Biochemist: The target is a YlxR domain-containing protein from Bacillota: MKQKKIPLRMCLGCKEMKPKRELIRVVKNNEGEISIDLVGKKPGRGAYICRSADCLEQAIKAKRLEKAFETTIDMDIYNILKNQLEENDE

The starting binder is a nanobody, numbered sequentially along its chain: QVQLQESGGGLVQAGGSLRLSCTTSGRTGNIFYLSWFRQAPGEEREFVGAITWYTGNTYYADSVKGRFTISRDNAKNTFYLQMNSLKTEDTAVYYCAALEAYGNYPRPEKYDYWGQGTQVTVSS

The two are predicted to dock like this:
């Protein structure tokens, strides 16, 4: 029986290491563009948050995306993330 | 998949006004910007203006500031370009477009979805 190693990343909300597939990836590319990376293949610096409203709220309160990307984070980015939690909650 | 469809193009005299519409449909949950671009024959596609999906902030090219206004009607899934004080140099095919990334909204090569375009002709 062969087990696959599942990559772990830290959630910016709860600060726990989680399997990458359980997280939403936000990416900042080398041109400074920020997007939601649904496939996991976009080039750039990745930041990860659990698919959980509690984790997203904690990341917002503590400004964790701002710190990870070293830039201001527009509210539209947080609104898109909230929408992704609702669409992908199943 | 986001689908975009422009309407409202036509012939108008210089100094006149015209309103373009762009209807949005499909999975719009990752859209950061809805924007208008235009392209005159032999020219590159030019940024006209943008509106942010959730906050509704607007941005305009210098050539149209004070003359063009972007607005949105969420109930109709439609956003608009109100063009006033039209000049002959505003003659172009106008495109609506949607961008699924934050930043670089004036760069047409970054846009993910495009409409088919609508002709605006401003006569002297």
């Amino acid at each position: 029986m062969k087990q696959k190693k599942i990559p772990l990343r830290m959630c910016l909300g709860c600060k726990e290491m989680k399997p990458k597939r359980e997280l939403i990836r936000v990416v900042k590319n080398n041109e400074g563009e920020i997007s939601i990376d649904l496939v996991g293949k976009k080039p750039g610096r990745g930041a990860y948050i659990c698919r959980s409203a509690d984790c997203l709220e904690q990341a917002i309160k503590a400004k964790r995306l701002e710190k990870a990307f070293e830039t201001t984070i527009d509210m539209d980015i947080y609104n898109i993330l909230k929408n992704q939690l609702e669409e992908n909650d199943e | 998949q986001v689908q975009l469809q422009e309407s409202g193009g036509g012939l108008v005299q210089a100094g006149g006004s015209l309103r373009l519409s762009c209807t949005t449909s499909g999975r719009t949950g990752n859209i950061f910007y809805l924007s208008w671009f235009r392209q005159a024959p032999g020219e590159e596609r030019e940024f006209v203006g943008a509106i942010t999906w959730y906050t509704g902030n607007t941005y305009y090219a210098d050539s149209v500031k004070g003359r063009f206004t972007i607005s949105r009607d969420n109930a109709k899934n439609t956003f608009y370009l109100q063009m006033n004080s039209l000049k002959t140099e505003d003659t172009a095919v106008y495109y609506c477009a949607a961008l699924e990334a934050y930043g670089n909204y004036p760069r047409p090569e970054k846009y993910d979805y495009w409409g088919q375009g609508t002709q605006v002709t401003v006569s002297s």

Structural biologist: Every structure and binding effect we discuss is computed rather than measured.

Biochemist: With G29R/N104K in the binder, is predicted binding tightened or loosened?

Structural biologist: The backbone of G29 in CDR1 hydrogen-bonds to target N83, and N104 in CDR3 hydrogen-bonds to target E33. Loosened, by the look of the prediction, so the starting design remains our reference, the best so far. The candidate has no dependable placement on the target, and I cannot say which mutation is responsible.

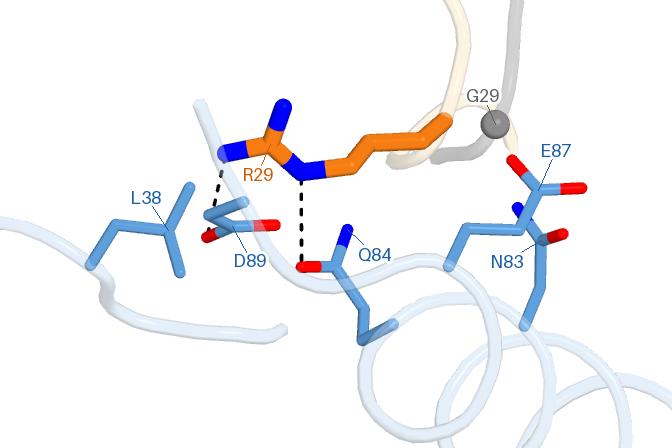
G29R is shown with the old side chain in gray, the new one in orange, and target residues including N83, Q84 and E87 in blue. In every panel, a dashed line is a polar contact in that particular model; the text counts only contacts that most of the models share.

Biochemist: What verdict would you give R107F for binding the target?

Structural biologist: R107 in CDR3 forms a salt bridge with target E31. Unfavourable; predicted binding goes down. The new contacts are uncertain, but phenylalanine cannot pair with a carboxylate as arginine does, which may explain the loss.

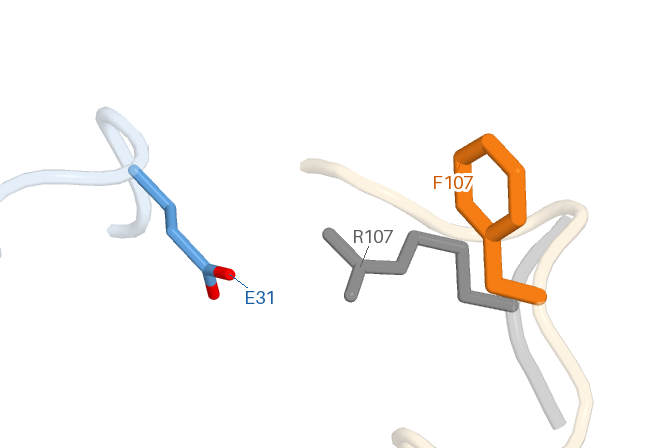
R107F is shown beside target E31.

Biochemist: True or false: F32G/T52Q would boost the binder's predicted affinity.

Structural biologist: F32 in CDR1 rests against D76, I77 and I80 on a target helix, while T52 in CDR2 only grazes D76. False; computed affinity goes down sharply, and no reliable arrangement emerges. Removing the ring probably uncovers the isoleucines, though the longer glutamine could also contribute.

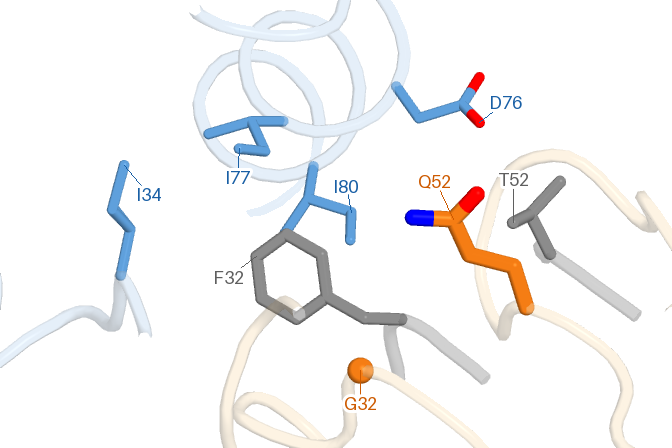
F32G/T52Q is shown with target I34, D76, I77 and I80.

Biochemist: After F32L/A101Y, is the binder expected to bind more or less avidly?

Structural biologist: F32 covers that helical patch, and A101 in CDR3 lightly brushes I34 and S35 on a target strand. Far less avidly, the prediction suggests, with the bound geometry unresolved. Leucine may fill the ring's space poorly, or tyrosine may crowd the strand; the pair does not separate these possibilities.

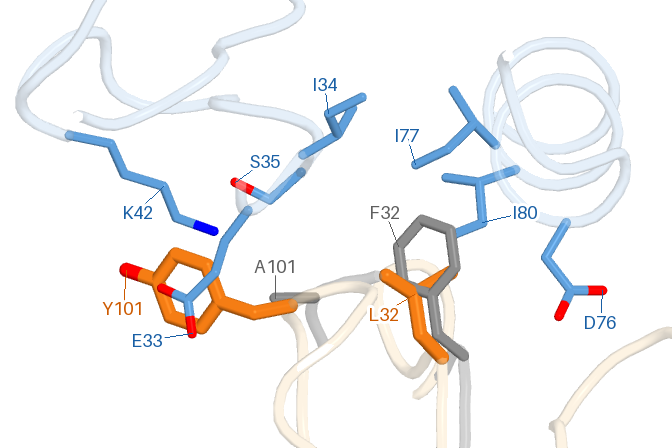
F32L/A101Y is shown with target residues including I34, S35, D76, I77 and I80.

Biochemist: Before I put T52E on the order sheet, tell me: does it hurt binding?

Structural biologist: Binder T52 makes only marginal contact with target D76. Yes, predicted binding suffers badly. I have no trustworthy position for the glutamate, but a longer, negatively charged side chain near an aspartate could bring both crowding and repulsion.

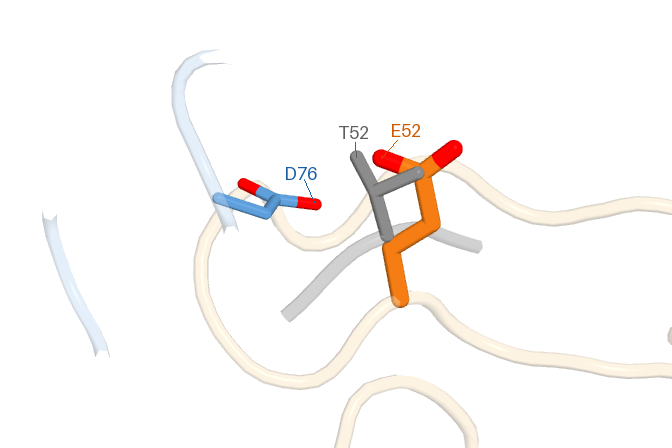
T52E is shown beside target D76.

Biochemist: With A101G/N104P, is binding tightened or loosened?

Structural biologist: Binder A101 skims target I34 and S35, and N104 lies against target E33 and hydrogen-bonds to it. Greatly loosened, according to the prediction, and the new contacts are unclear. Glycine frees the backbone while proline restricts it, so either might disturb the shape of CDR3.

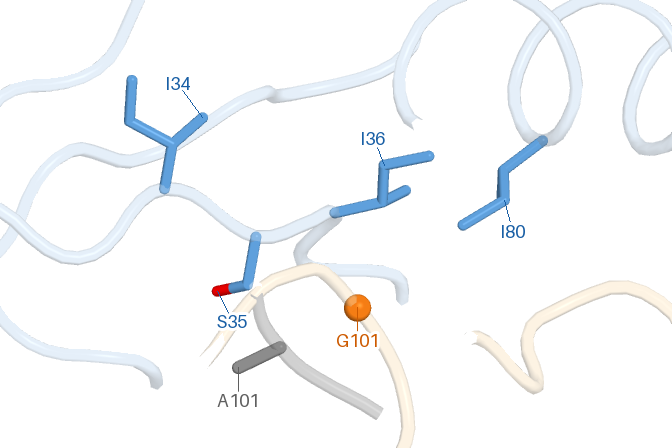
A101G is shown with target I34, S35, I36 and I80.

Biochemist: What is your verdict on Y102Q?

Structural biologist: Y102 in CDR3 pairs backbone to backbone with target I34, lies against I34, D74 and I77, and hydrogen-bonds to D74. Very favourable; predicted binding goes up a great deal, and this candidate becomes the reference.

Glutamine keeps the backbone pairing and the same packing partners, and hydrogen-bonds to the target backbone at T72 and D74. Its flexible amide, both a donor and an acceptor, probably suits that loop better than a bulky phenol. Elsewhere in the binder, F32 gains contact with target D74 and the W53 backbone bonds to target D76, while G29 loses its bond to target N83.

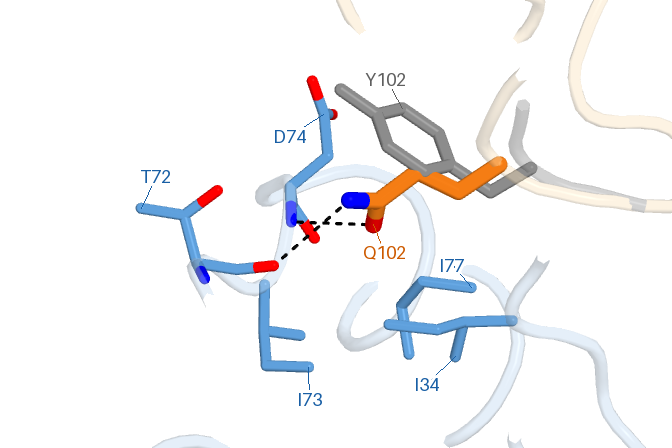
Y102Q is shown with target I34, T72, I73, D74 and I77.

Biochemist: True or false: adding Y54R would boost predicted affinity.

Structural biologist: Y54 in CDR2 bonds through its backbone to target D76 and lies along D76, N79 and I80. False; computed affinity falls steeply. The candidate cannot be placed with confidence, but a flexible, charged arginine is plausibly a poor substitute for a flat ring against this helix.

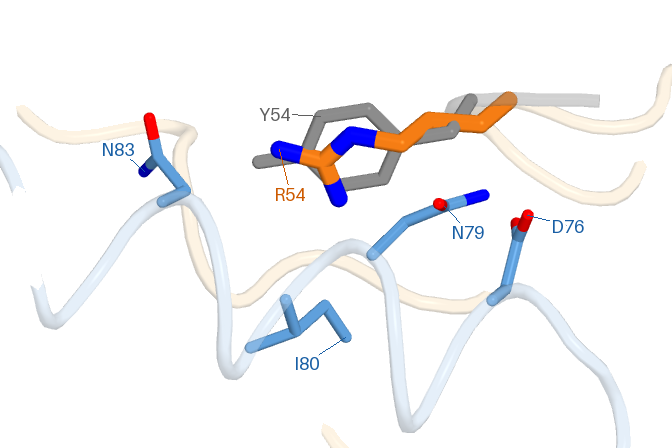
Y54R is shown with target D76, N79, I80 and N83.

Biochemist: After T55G/Q102Y, does the binder hold on more or less avidly?

Structural biologist: T55 in CDR2 touches target M75 and D76, bonding to D76 through both backbone and side chain. Q102 bonds to the target backbone at I34, T72 and D74. Much less avidly, as modelled, with no clear bound arrangement. Restoring tyrosine undoes the earlier gain and could account for the drop, so the cost of glycine is unknown.

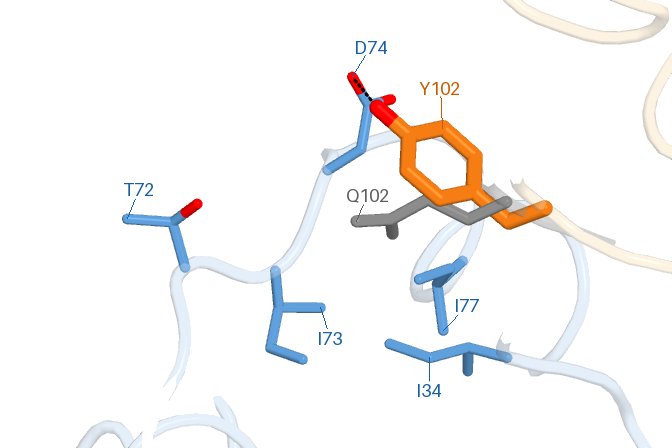
Q102Y is shown with target I34, T72, I73, D74 and I77.

Biochemist: Before I order T55I/Q102I, does it hurt binding?

Structural biologist: In the reference, the T55 hydroxyl engages target D76, and the Q102 amide reaches the backbone of target T72 and D74. Yes, binding is predicted to suffer heavily. Where the isoleucines sit is uncertain, but neither side chain can hydrogen-bond, so lost polar contacts at either site are a likely cause.

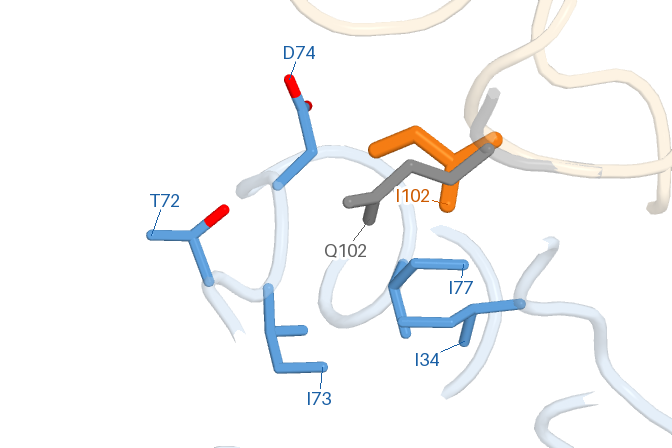
Q102I is laid onto the earlier design's pose, with target I34, T72, I73, D74 and I77.

Biochemist: Does Q102Y/N104S tighten binding or loosen it?

Structural biologist: Binder Q102 links target I34 with the loop at T72 and D74, while N104 touches and hydrogen-bonds to target E33. It loosens it greatly, by the look of the prediction.

Tyrosine keeps the backbone pairing with I34 and contact with D74 and I77, but loses the loop hydrogen bonds and the packing against I34. Serine still bonds to E33 without nestling against it, and binder F32 loses target D74. I suspect the missing glutamine, though serine may contribute.

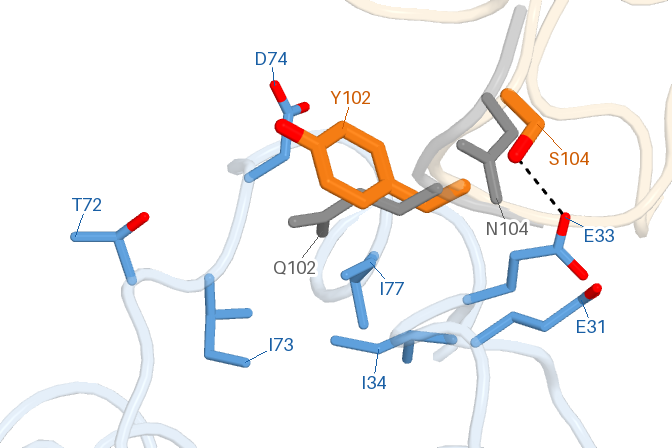
Q102Y/N104S is shown with target residues including E33, I34, T72, D74 and I77.

Biochemist: What verdict would you give I31L/Y54L?

Structural biologist: I31 in CDR1 just reaches target I80, and Y54 spreads over target D76, N79 and I80. Strongly unfavourable; predicted binding goes far down, and the new contacts cannot be assigned. As with Y54R, losing the ring may matter, but reshaping binder residue 31 could too.

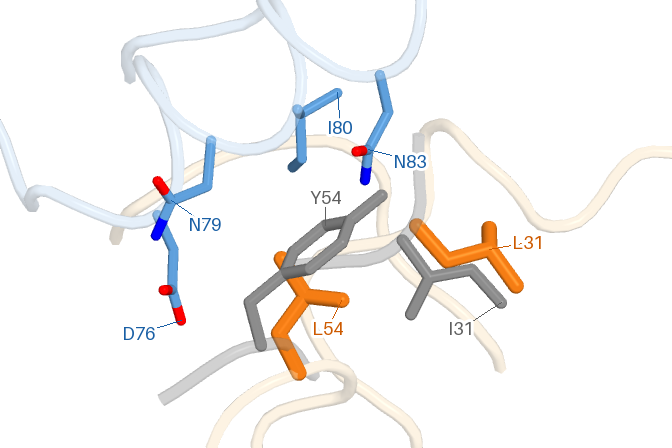
I31L/Y54L is shown with target D76, N79, I80 and N83.

Biochemist: True or false: T52I/Y54F would raise predicted affinity.

Structural biologist: Binder T52 sits at the edge of target D76, and Y54 leans on the same helix. False; computed affinity drops a long way, without a credible docked structure. Phenylalanine keeps the ring, so a ring alone is no guarantee. Both mutations remove a hydroxyl, and isoleucine adds bulk near D76; any of these changes might be responsible.

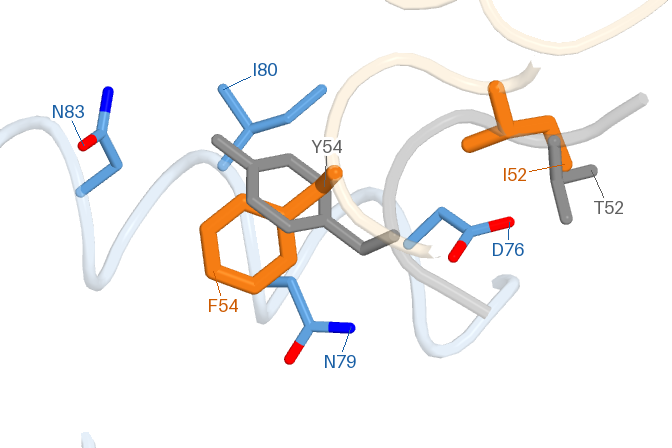
T52I/Y54F is shown with target D76, N79, I80 and N83.

Biochemist: After Q102Y/N104P, is binding more or less avid?

Structural biologist: Again, binder Q102 bonds to the backbone of target I34, T72 and D74, and N104 bonds to target E33. Far less avid, the prediction says.

Tyrosine has the contacts it had in the starting design, with no bond to T72. Proline touches E33 but cannot donate a hydrogen bond. Binder F32 also loses target D74, W53 loses its backbone bond to target D76, and Y54 stops resting against D76. This suggests that changes in CDR3 affect how the other loops sit, with the reversion again a likely cause.

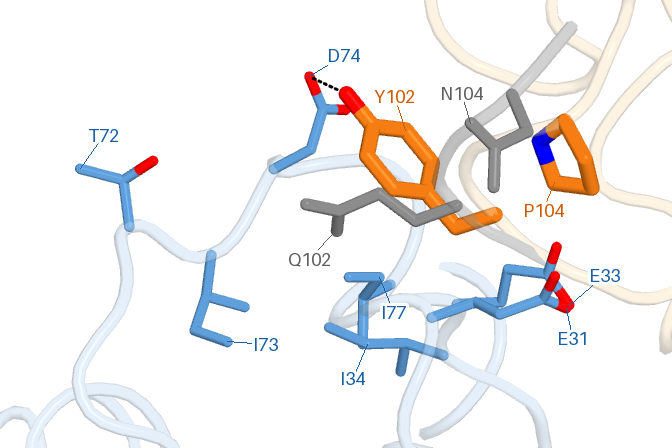
Q102Y/N104P is shown with target residues including E33, I34, T72, D74 and I77.

Biochemist: Before W53R/G103V goes on the order sheet, does it hurt binding?

Structural biologist: W53 in CDR2 bonds to target D76 through its backbone, and G103 in CDR3 has no consistent target contact. No, it is actually predicted to help, and both mutations join Y102Q in the reference.

Arginine keeps the backbone bond. Valine now rests against target E33, while binder N104 loses both its hydrogen bond and its packing there. Valine may fill space beside the strand, and arginine's charge may suit this acidic surface, although it shows no salt bridge. Neither can take the credit alone.

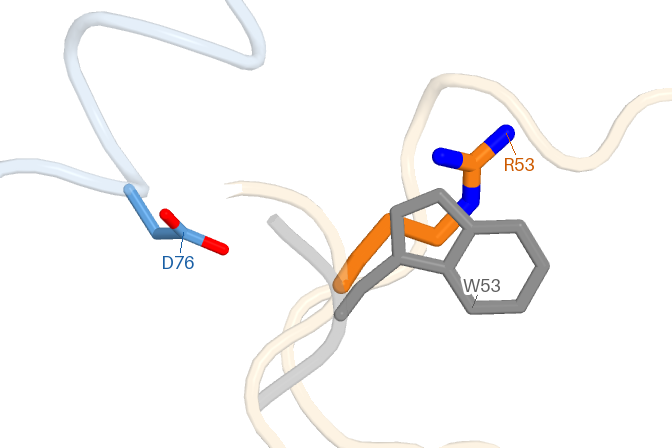
W53R is shown beside target D76.

Biochemist: With T55S, is binding tightened or loosened?

Structural biologist: Binder T55 touches target M75 and D76 and bonds to D76 through its backbone and hydroxyl. Seemingly neither; predicted binding is about the same, so the reference keeps threonine. Serine retains the hydrogen bonds but gives up the packing, which suggests that threonine's methyl group adds little.

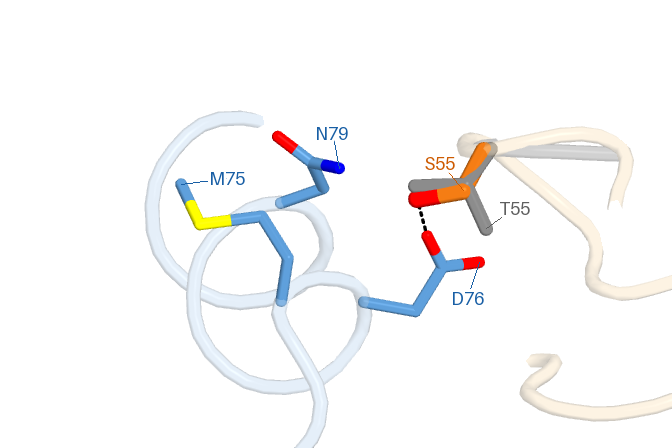
T55S is shown with target M75, D76 and N79.

Biochemist: What verdict would you give E109K?

Structural biologist: E109 in CDR3 makes no lasting contact with the target. Neutral; predicted binding is essentially flat, and the reference stands. Lysine finds no steady partner either, so the charge reversal probably lies too far from the target to matter.

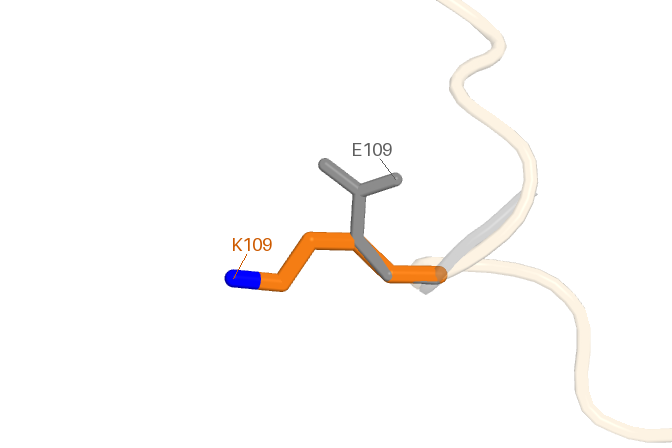
E109K is shown with no target residue close enough to be drawn.

Biochemist: Which design comes out best overall?

Structural biologist: The one carrying W53R/Y102Q/G103V. It is predicted to bind far better than the starting design, with moderate confidence in its modelled interface.

Its sequence is: QVQLQESGGGLVQAGGSLRLSCTTSGRTGNIFYLSWFRQAPGEEREFVGAITRYTGNTYYADSVKGRFTISRDNAKNTFYLQMNSLKTEDTAVYYCAALEAQVNYPRPEKYDYWGQGTQVTVSS

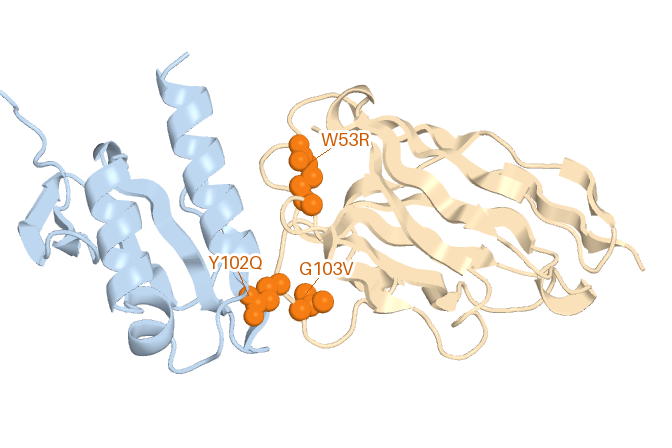
The whole final complex is shown with the target in pale blue, the binder in pale orange, and the side chains of W53R/Y102Q/G103V as orange spheres.

Biochemist: So what does this target want from a binder?

Structural biologist: The predictions most clearly favour glutamine at binder position 102, where the backbone pairs with target I34 and the amide reaches the backbone of T72 and D74. On the target helix, they favour keeping F32 over I77 and I80, and Y54 along N79, I80 and N83, though F32 is only ever changed alongside another residue. Target D76 takes hydrogen bonds from the binder backbone at 53 to 55 and from a small hydroxyl side chain at 55, either threonine or serine.

By the target's acidic E31 and E33, the best design keeps the salt bridges of binder K110 and sets V103 against E33. That valine and R53 are supported only as a pair.

The predictions argue against glutamate at binder position 52, arginine at 54, tyrosine at 102 and phenylalanine at 107. Every candidate that enlarges T52 or alters A101 also fares badly, though mostly with a second mutation present. Positive charge is not automatically rewarded on this acidic surface, so the favoured approach is to match its backbone with well-placed polar groups while keeping its hydrophobic patch covered.